Designing a minibinder for a bacterial YCII-related domain protein

A histidine, able both to stack against nonpolar groups and to form hydrogen bonds, sits on a helix in the binding site of this bacterial YCII-related domain-containing protein. The site also offers several phenylalanines, glutamates and lysines, and a mostly nonpolar stretch of strand. All structures and binding outcomes described here are computed, and none comes from an experiment.

Target sequence: MAKEIILYNLRADVKEEDYVKWCASYKGPLLLSLPGAKSFTLVKMMGGITGNGQKGTSPGPTGSPYQFIGIMDTTGLEEWGKAHETKAFKEEFFPQWFSKWVADFYVLGGVEVYYGEKK

Starting binder sequence: KKKKKKKRKIFIISLIFSNKLGKVFEFTFRFTKEAKARVFSLIKVIIDYFEKESKKSPDLQYIVEASLRIEYQ

Predicted starting complex, target first:
């Protein structure tokens, strides 16, 4: 299962509460309507630790390099790629997200190599 | 005589959009061939966005500088 993971900070001129509300009412439902979408999780970062004991220089409010992580589980890289070409993504979602809400961001793609649940 | 390890191609694309009002946006994409189609779809979304912004006024006209680099790992 391919995952798209987006790490990002919000613009200084928006409120986190408003962003979370917008995600629940607009971003989430829209993205979940696109081809290849299976699930979407928005995670507010509460902190971070660097692996070599080196403290990060991130501006994150709790020491995290980013305020948010979005996690999209997808059916695969090819089908999720088609979602980017839809009118809903290209002309509606992306312009709003990029121009109003987000300052800096990284988009990461990967495949799930292990999944486990506690029984 | 030892067989060489197969090295993986990593594509690095950089896009820089700038206008005469001093706004600059930089995007860097690092990916393997398996993600190429998805990355190019996202690149097209970004380019289309700045083309629409450029049409709003002459002061918002963005120029794009693009580069491609390949690394082997």
């Amino acid at each position: 299962m391919a995952k798209e993971i987006i790490l990002y900070n919000l613009r200084a001129d928006v409120k986190e509460e408003d962003y979370v509300k917008w995600c629940a009412s607009y971003k989430g439902p829209l993205l979940l309507s696109l081809p290849g979408a299976k699930s979407f999780t928005l995670v507010k970062m509460m902190g971070g630790i660097t692996g070599n004991g080196q403290k990060g220089t991130s501006p994150g409010p709790t020491g995290s390099p980013y305020q948010f992580i979005g996690i999209m589980d997808t059916t695969g890289l090819e089908e999720w790629g088609k979602a980017h070409e839809t009118k809903a993504f290209k002309e509606e979602f992306f312009p709003q997200w990029f121009s109003k809400w987000v300052a800096d961001f990284y988009v990461l793609g990967g495949v799930e190599v292990y999944y486990g649940e506690k029984k | 005589k030892k067989k060489k390890k197969k090295k993986r191609k990593i594509f690095i694309i950089s896009l820089i959009f700038s206008n005469k009002l001093g706004k600059v946006f930089e995007f860097t994409f690092r990916f393997t061939k398996e993600a190429k189609a998805r990355v190019f779809s996202l690149i097209k979304v970004i380019i289309d966005y700045f083309e629409k912004e450029s049409k709003k006024s002459p002061d918002l006209q963005y120029i794009v500088e693009a580069s491609l680099r390949i690394e082997y790992q």

The 73-residue binder meets the target with its first helix, where positions 34 to 52 lie, and with F25 and F27 of its second strand. Mutations are always in the binder, while E4 and all residues numbered 77 or above belong to the target. Each mutant is made from the best design so far and compared with it.

The first mutant is V45→I + Y49→F. Binder V45 nestles among the target's H84, F89, K90 and F94, and Y49 lies against F94, P95 and F98. Predicted affinity is lower, and no reliable bound arrangement emerges. Both mutations are conservative, which suggests that either the extra bulk or the missing hydroxyl is poorly tolerated.

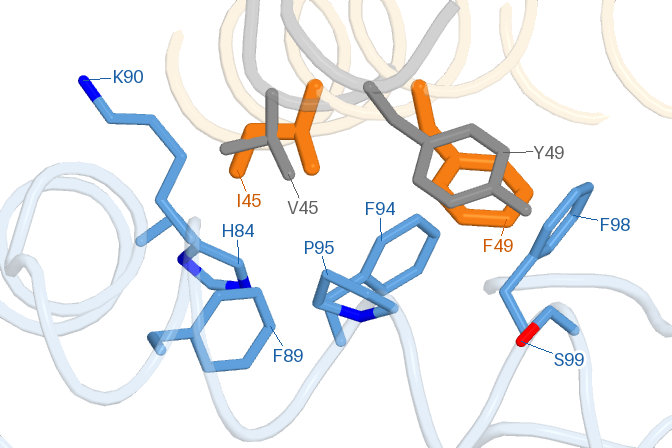
V45→I + Y49→F near target H84, F89, F94 and F98, with old side chains gray, new ones orange and target residues blue. These views use one predicted model apiece and draw its polar contacts as dashes; the text goes by what most predictions agree on, which may be fewer bonds.

V45→E + Y49→M replaces the same residues, on either side of target F94, with an acid and a flexible chain. The pair is predicted to impair binding. The binder cannot be placed with confidence, but burying a charge and removing a ring are both plausible costs.

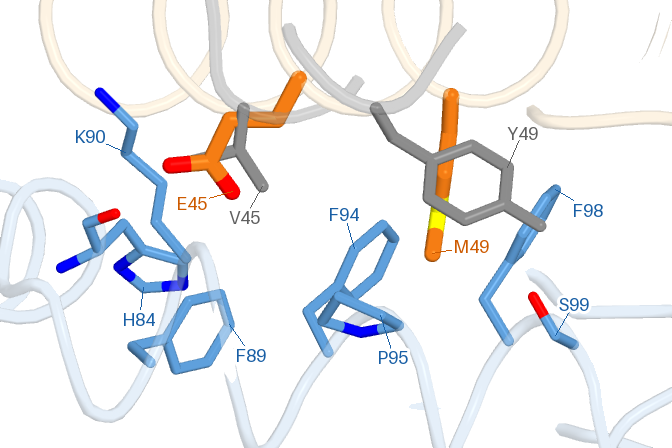
V45→E + Y49→M beside target H84, K90, F94 and F98.

In F27→E + D48→N, the strand residue F27 starts against target F98 and F105, and D48 in a salt bridge with K90. This mutant underperforms in silico and has no dependable pose. An acid probably suits the aromatic patch poorly, and asparagine lacks the charge to pair with lysine.

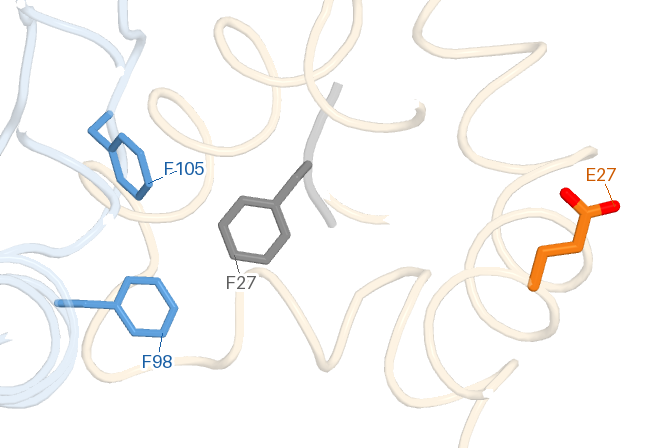
F27→E laid onto the earlier design's pose, with target F98 and F105.

L42→V + V45→A shortens two helix residues that touch target H84, with V45 also reaching F89, K90 and F94. The change is predicted to be deleterious. The new contacts are uncertain, though smaller side chains may leave this surface underfilled.

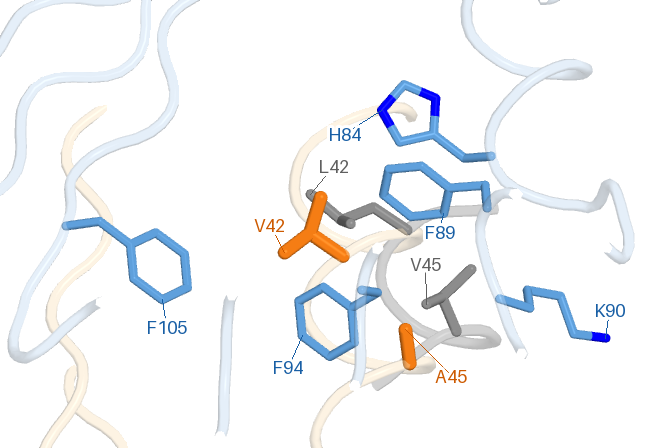
L42→V + V45→A with target H84, F89, K90 and F94.

Next comes R38→L + L68→E. Binder R38 forms a salt bridge with target E4 and leans on L77 and H84, while L68, on the third strand, has no lasting target contact. Predicted affinity is higher, and both mutations are carried forward. L38 still meets L77 and H84, binder A37 now touches E78, and S41 moves a hydrogen bond from E85 to H84. A nonpolar residue may suit this spot better than a charged one, although the effect of E68 is not separated.

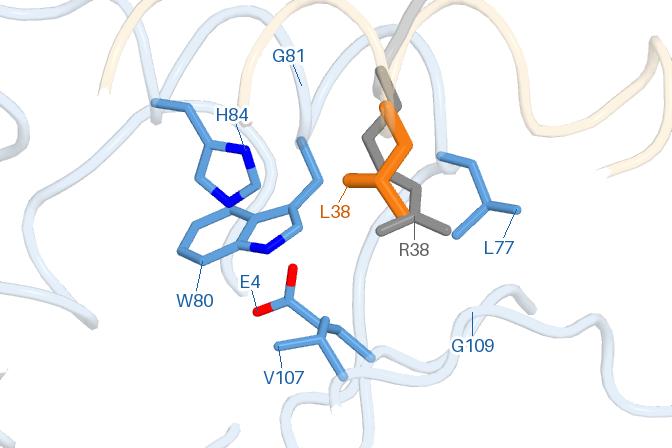
R38→L among target E4, L77, W80 and H84.

S41→D + F50→G alters a serine that hydrogen-bonds to target H84 and the G81 backbone, and a ring that rests on F98. It is predicted to be very harmful, leaving no trustworthy pose. Aspartate could be repelled by nearby E85, while glycine removes the ring and may loosen the helix.

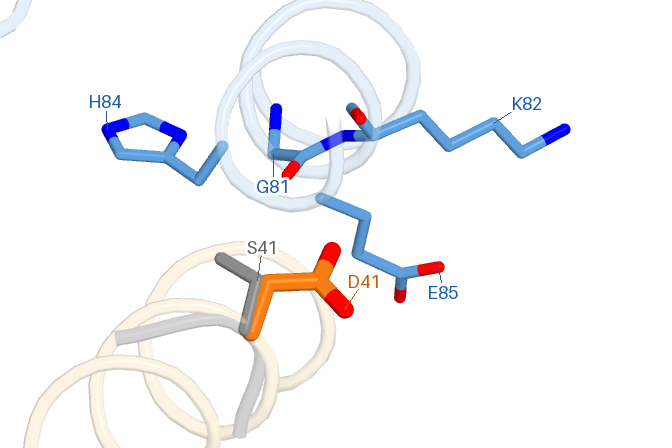
S41→D beside target G81, K82, H84 and E85.

With E34→M + I46→T, the outgoing glutamate only grazes target L77, and the isoleucine touches F94. The pair is predicted to be neutral and is not kept. M34 brushes L77 and V111, T46 loses steady contact, and binder S41 switches from H84 back to E85. The contact from position 46 seems dispensable.

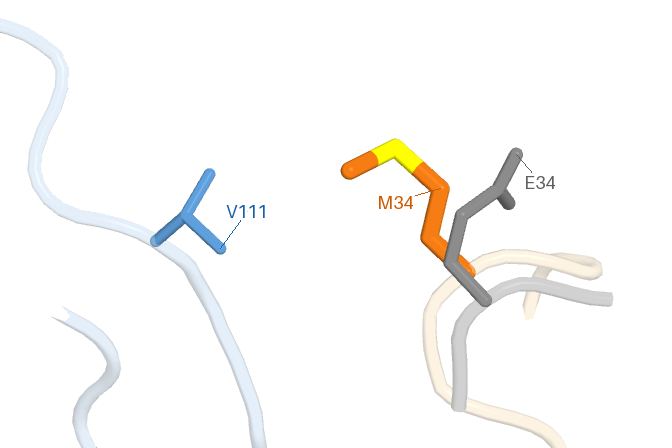
E34→M near target V111.

I16→R + L42→H changes a first-strand residue without steady target contact and a leucine lying against H84 and V107. Predicted affinity is lower. R16 finds no partner, yet H42 hydrogen-bonds to target E4 and H84, while binder S41 again trades H84 for E85. The new bonds may not repay the burial of a polar ring, or R16 may disturb the binder's fold.

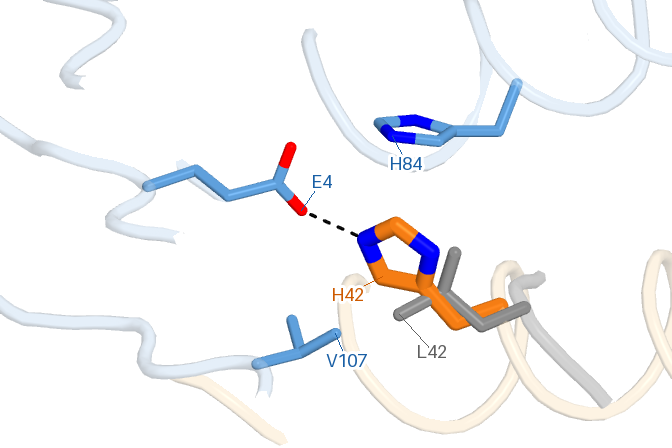
L42→H with target E4, H84 and V107.

In A35→G + L38→W, the alanine has no persistent partner on the target, and the leucine contacts L77 and H84. The mutant outperforms the best design so far by a wide margin in silico, and both mutations stay. W38 spreads across target E4, L77, V107, L108 and G109 and hydrogen-bonds to E4. Its broad ring and NH group seem well matched to a nonpolar patch bordered by an acid. G35 makes no steady contact, but an indirect contribution remains possible.

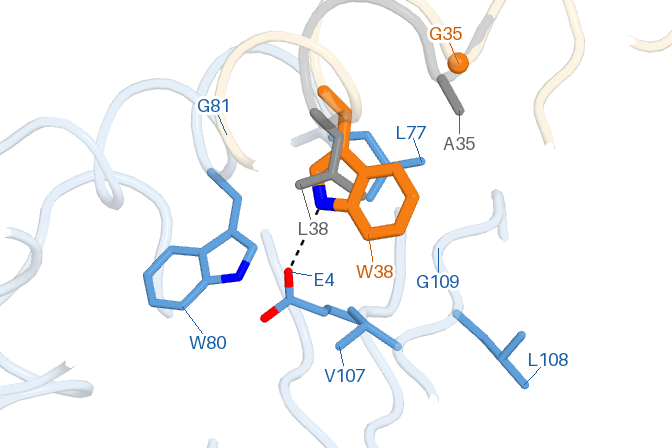
A35→G + L38→W with target E4, L77, V107, L108 and G109.

W38→Q + Y49→A exchanges that tryptophan along with the tyrosine on target F94, P95 and F98. Predicted affinity is far lower, and the bound arrangement becomes uncertain. Stripping large rings from two separate patches is the likely cause.

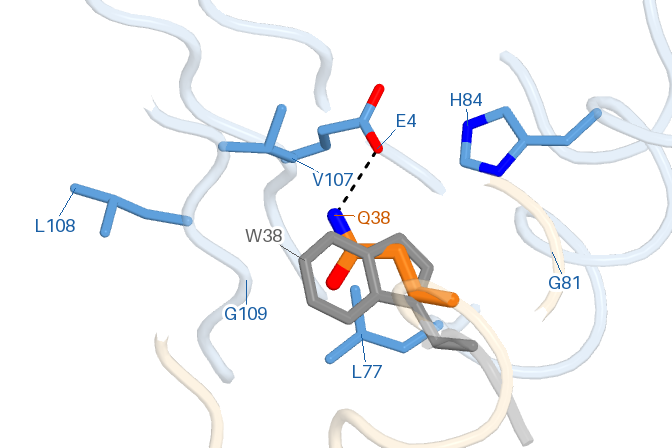
W38→Q near target E4, L77, V107 and G109.

L42→H + Y49→V changes the same tyrosine and the leucine beside target H84. It is predicted to impair binding severely. H42 again bonds to E4 and H84, V49 reaches only F94, and binder K44 loses a salt bridge with E85. Uncovering P95 and F98 probably hurts, though histidine may share the blame.

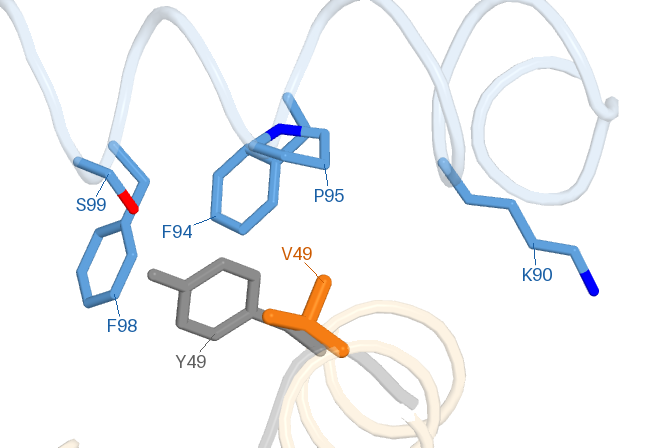
Y49→V beside target F94, P95 and F98.

V45→A + K52→D involves the valine amid target H84, F89, K90 and F94, and a lysine paired with E91. This combination is predicted to be harmful. A45 keeps only F89 and K90, and D52 has no stable contact. Both poorer filling and the lost salt bridge could contribute.

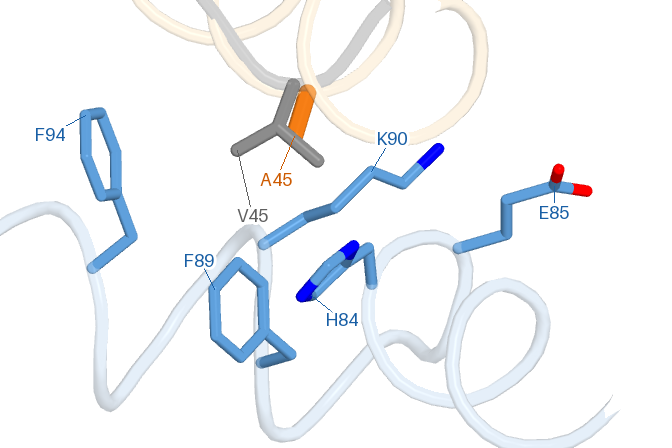
V45→A among target H84, F89, K90 and F94.

F27→M + L42→M puts methionine in place of the ring on target F98 and F105 and the leucine on H84. The swap is predicted to be harmless but is not adopted. M27 retains F98, and M42 just skims E4 and H84. Both positions appear to accept some nonpolar variation.

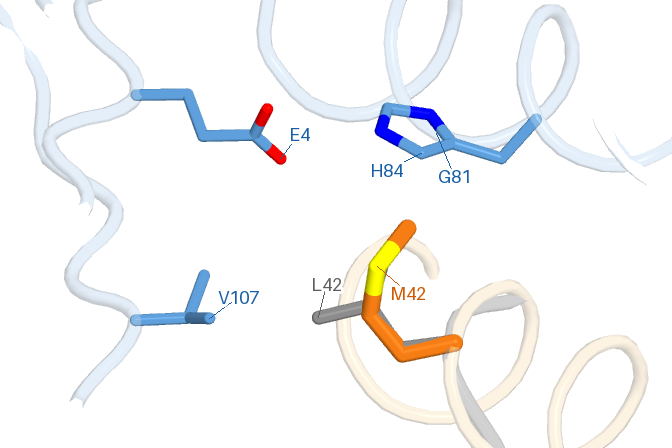
L42→M with target E4, G81, H84 and V107.

In L42→F + D48→W, the old residues rest against target H84 and K90, respectively. The mutations are predicted to improve binding and are both retained. F42 reaches E4, H84 and V107, and W48 lies along K90 and E91, although binder V45 loses touch with F89. The larger rings plausibly bury more surface, including the carbon stems of charged side chains.

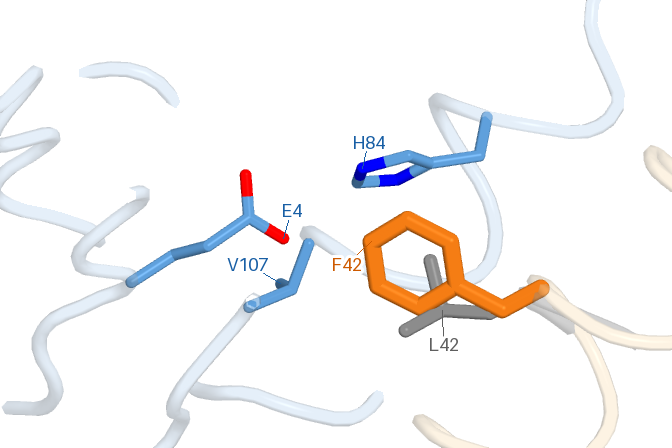
L42→F beside target E4, H84 and V107.

F25→A + S41→N replaces a strand ring that touches target F98 and a serine now bonded to E85 and the G81 backbone. The mutant underperforms in silico. A25 no longer reaches the target, N41 keeps the bond to E85 but not to G81, and binder A37 parts from E78. The missing ring or the missing backbone bond could each explain this.

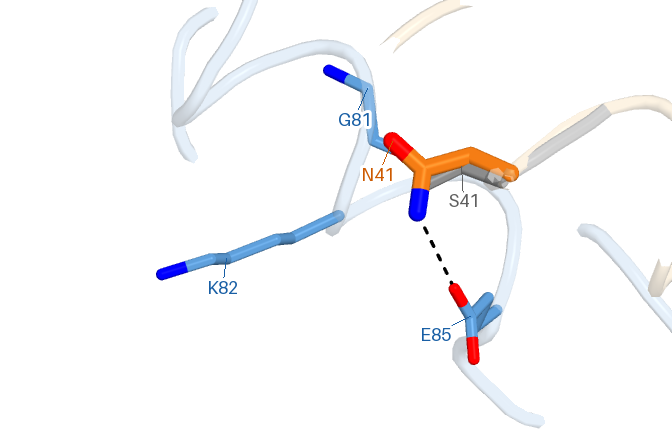
S41→N near target G81, K82 and E85.

A37→S + F42→L changes the alanine against target E78 and restores leucine where phenylalanine spans E4, H84 and V107. Predicted affinity is about the same, so the best design so far stands. S37 makes only glancing contact with E78, and L42 touches just H84. Unless S37 compensates, this suggests that the earlier gain owes more to W48 than to F42.

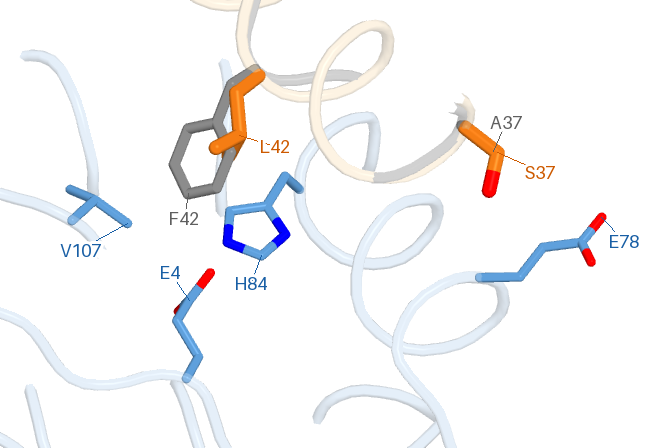
A37→S + F42→L with target E4, E78, H84 and V107.

F27→L + W48→P acts on the phenylalanine against target F98 and F105 and the tryptophan along K90 and E91. It is predicted to be strongly deleterious. L27 keeps only F105 and P48 makes no steady contact, though binder I46 now meets F94. Since methionine appears tolerated at 27, suspicion falls mainly on proline, which removes the ring and may distort the helix.

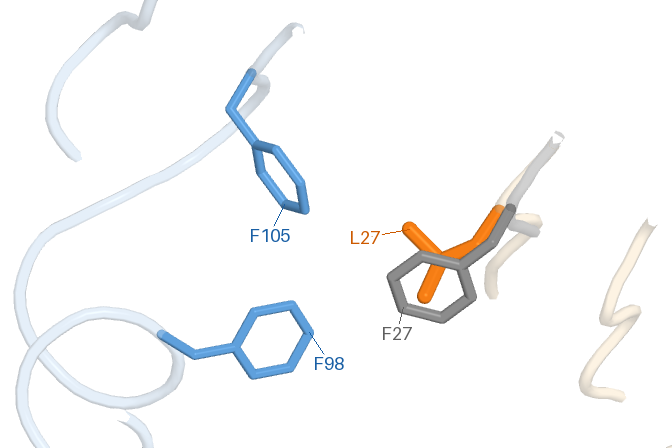
F27→L beside target F98 and F105.

S41→A + F50→H changes the serine bonded to target G81 and E85 and the phenylalanine on F98. Predicted affinity is much lower. A41 touches G81 without hydrogen bonding, H50 loses steady contact with F98, and binder A37 leaves E78. The hydroxyl, the nonpolar ring or both are probably important.

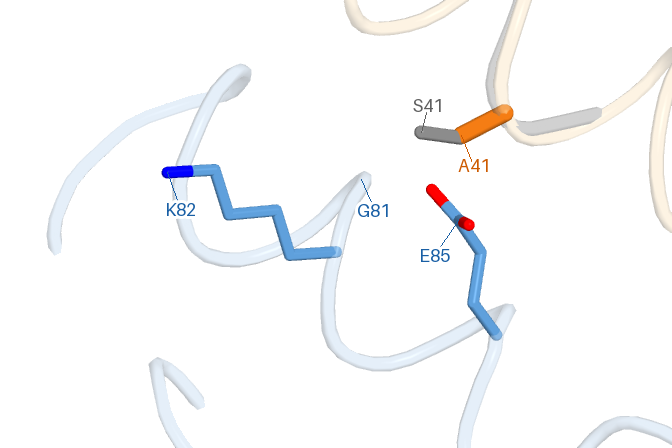
S41→A with target G81, K82 and E85.

The best design overall is the one produced by L42→F + D48→W. Relative to the start it carries A35→G + R38→W + L42→F + D48→W + L68→E. Its predicted affinity is far higher, and its interface is modelled with confidence.

Final binder sequence: KKKKKKKRKIFIISLIFSNKLGKVFEFTFRFTKEGKAWVFSFIKVIIWYFEKESKKSPDLQYIVEASERIEYQ

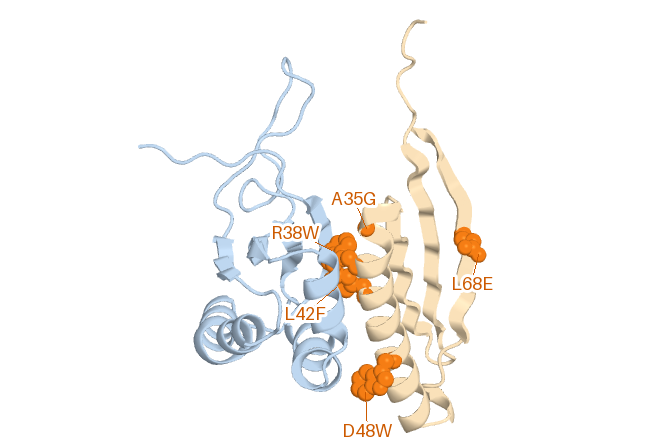
The final complex, with the target pale blue, the binder pale orange and side chains that differ from the start as orange spheres.

The predictions favor a binder helix with large rings on either side of a closely fitted middle. Tryptophan at 38 covers target L77 and V107 to G109 while bonding to E4, and tryptophan at 48 lies along K90 and E91. Between them, the preferred residues are serine at 41, bonding to G81 and E85, a nonpolar leucine, methionine or phenylalanine at 42 beside H84, and valine at 45. Binder Y49, F50, F25 and F27 gather around target F98, with some freedom at 27, while 34, 37 and 46 also appear tolerant.

The predictions argue against shrinking the rings at 25, 38, 49 or 50, placing acids at 27, 41, 45 or 52, using histidine at 42, or putting proline in the helix. Because every mutant changes two residues, these single-position preferences are inferences. Together they favor nonpolar coverage supported by a few well-placed hydrogen bonds.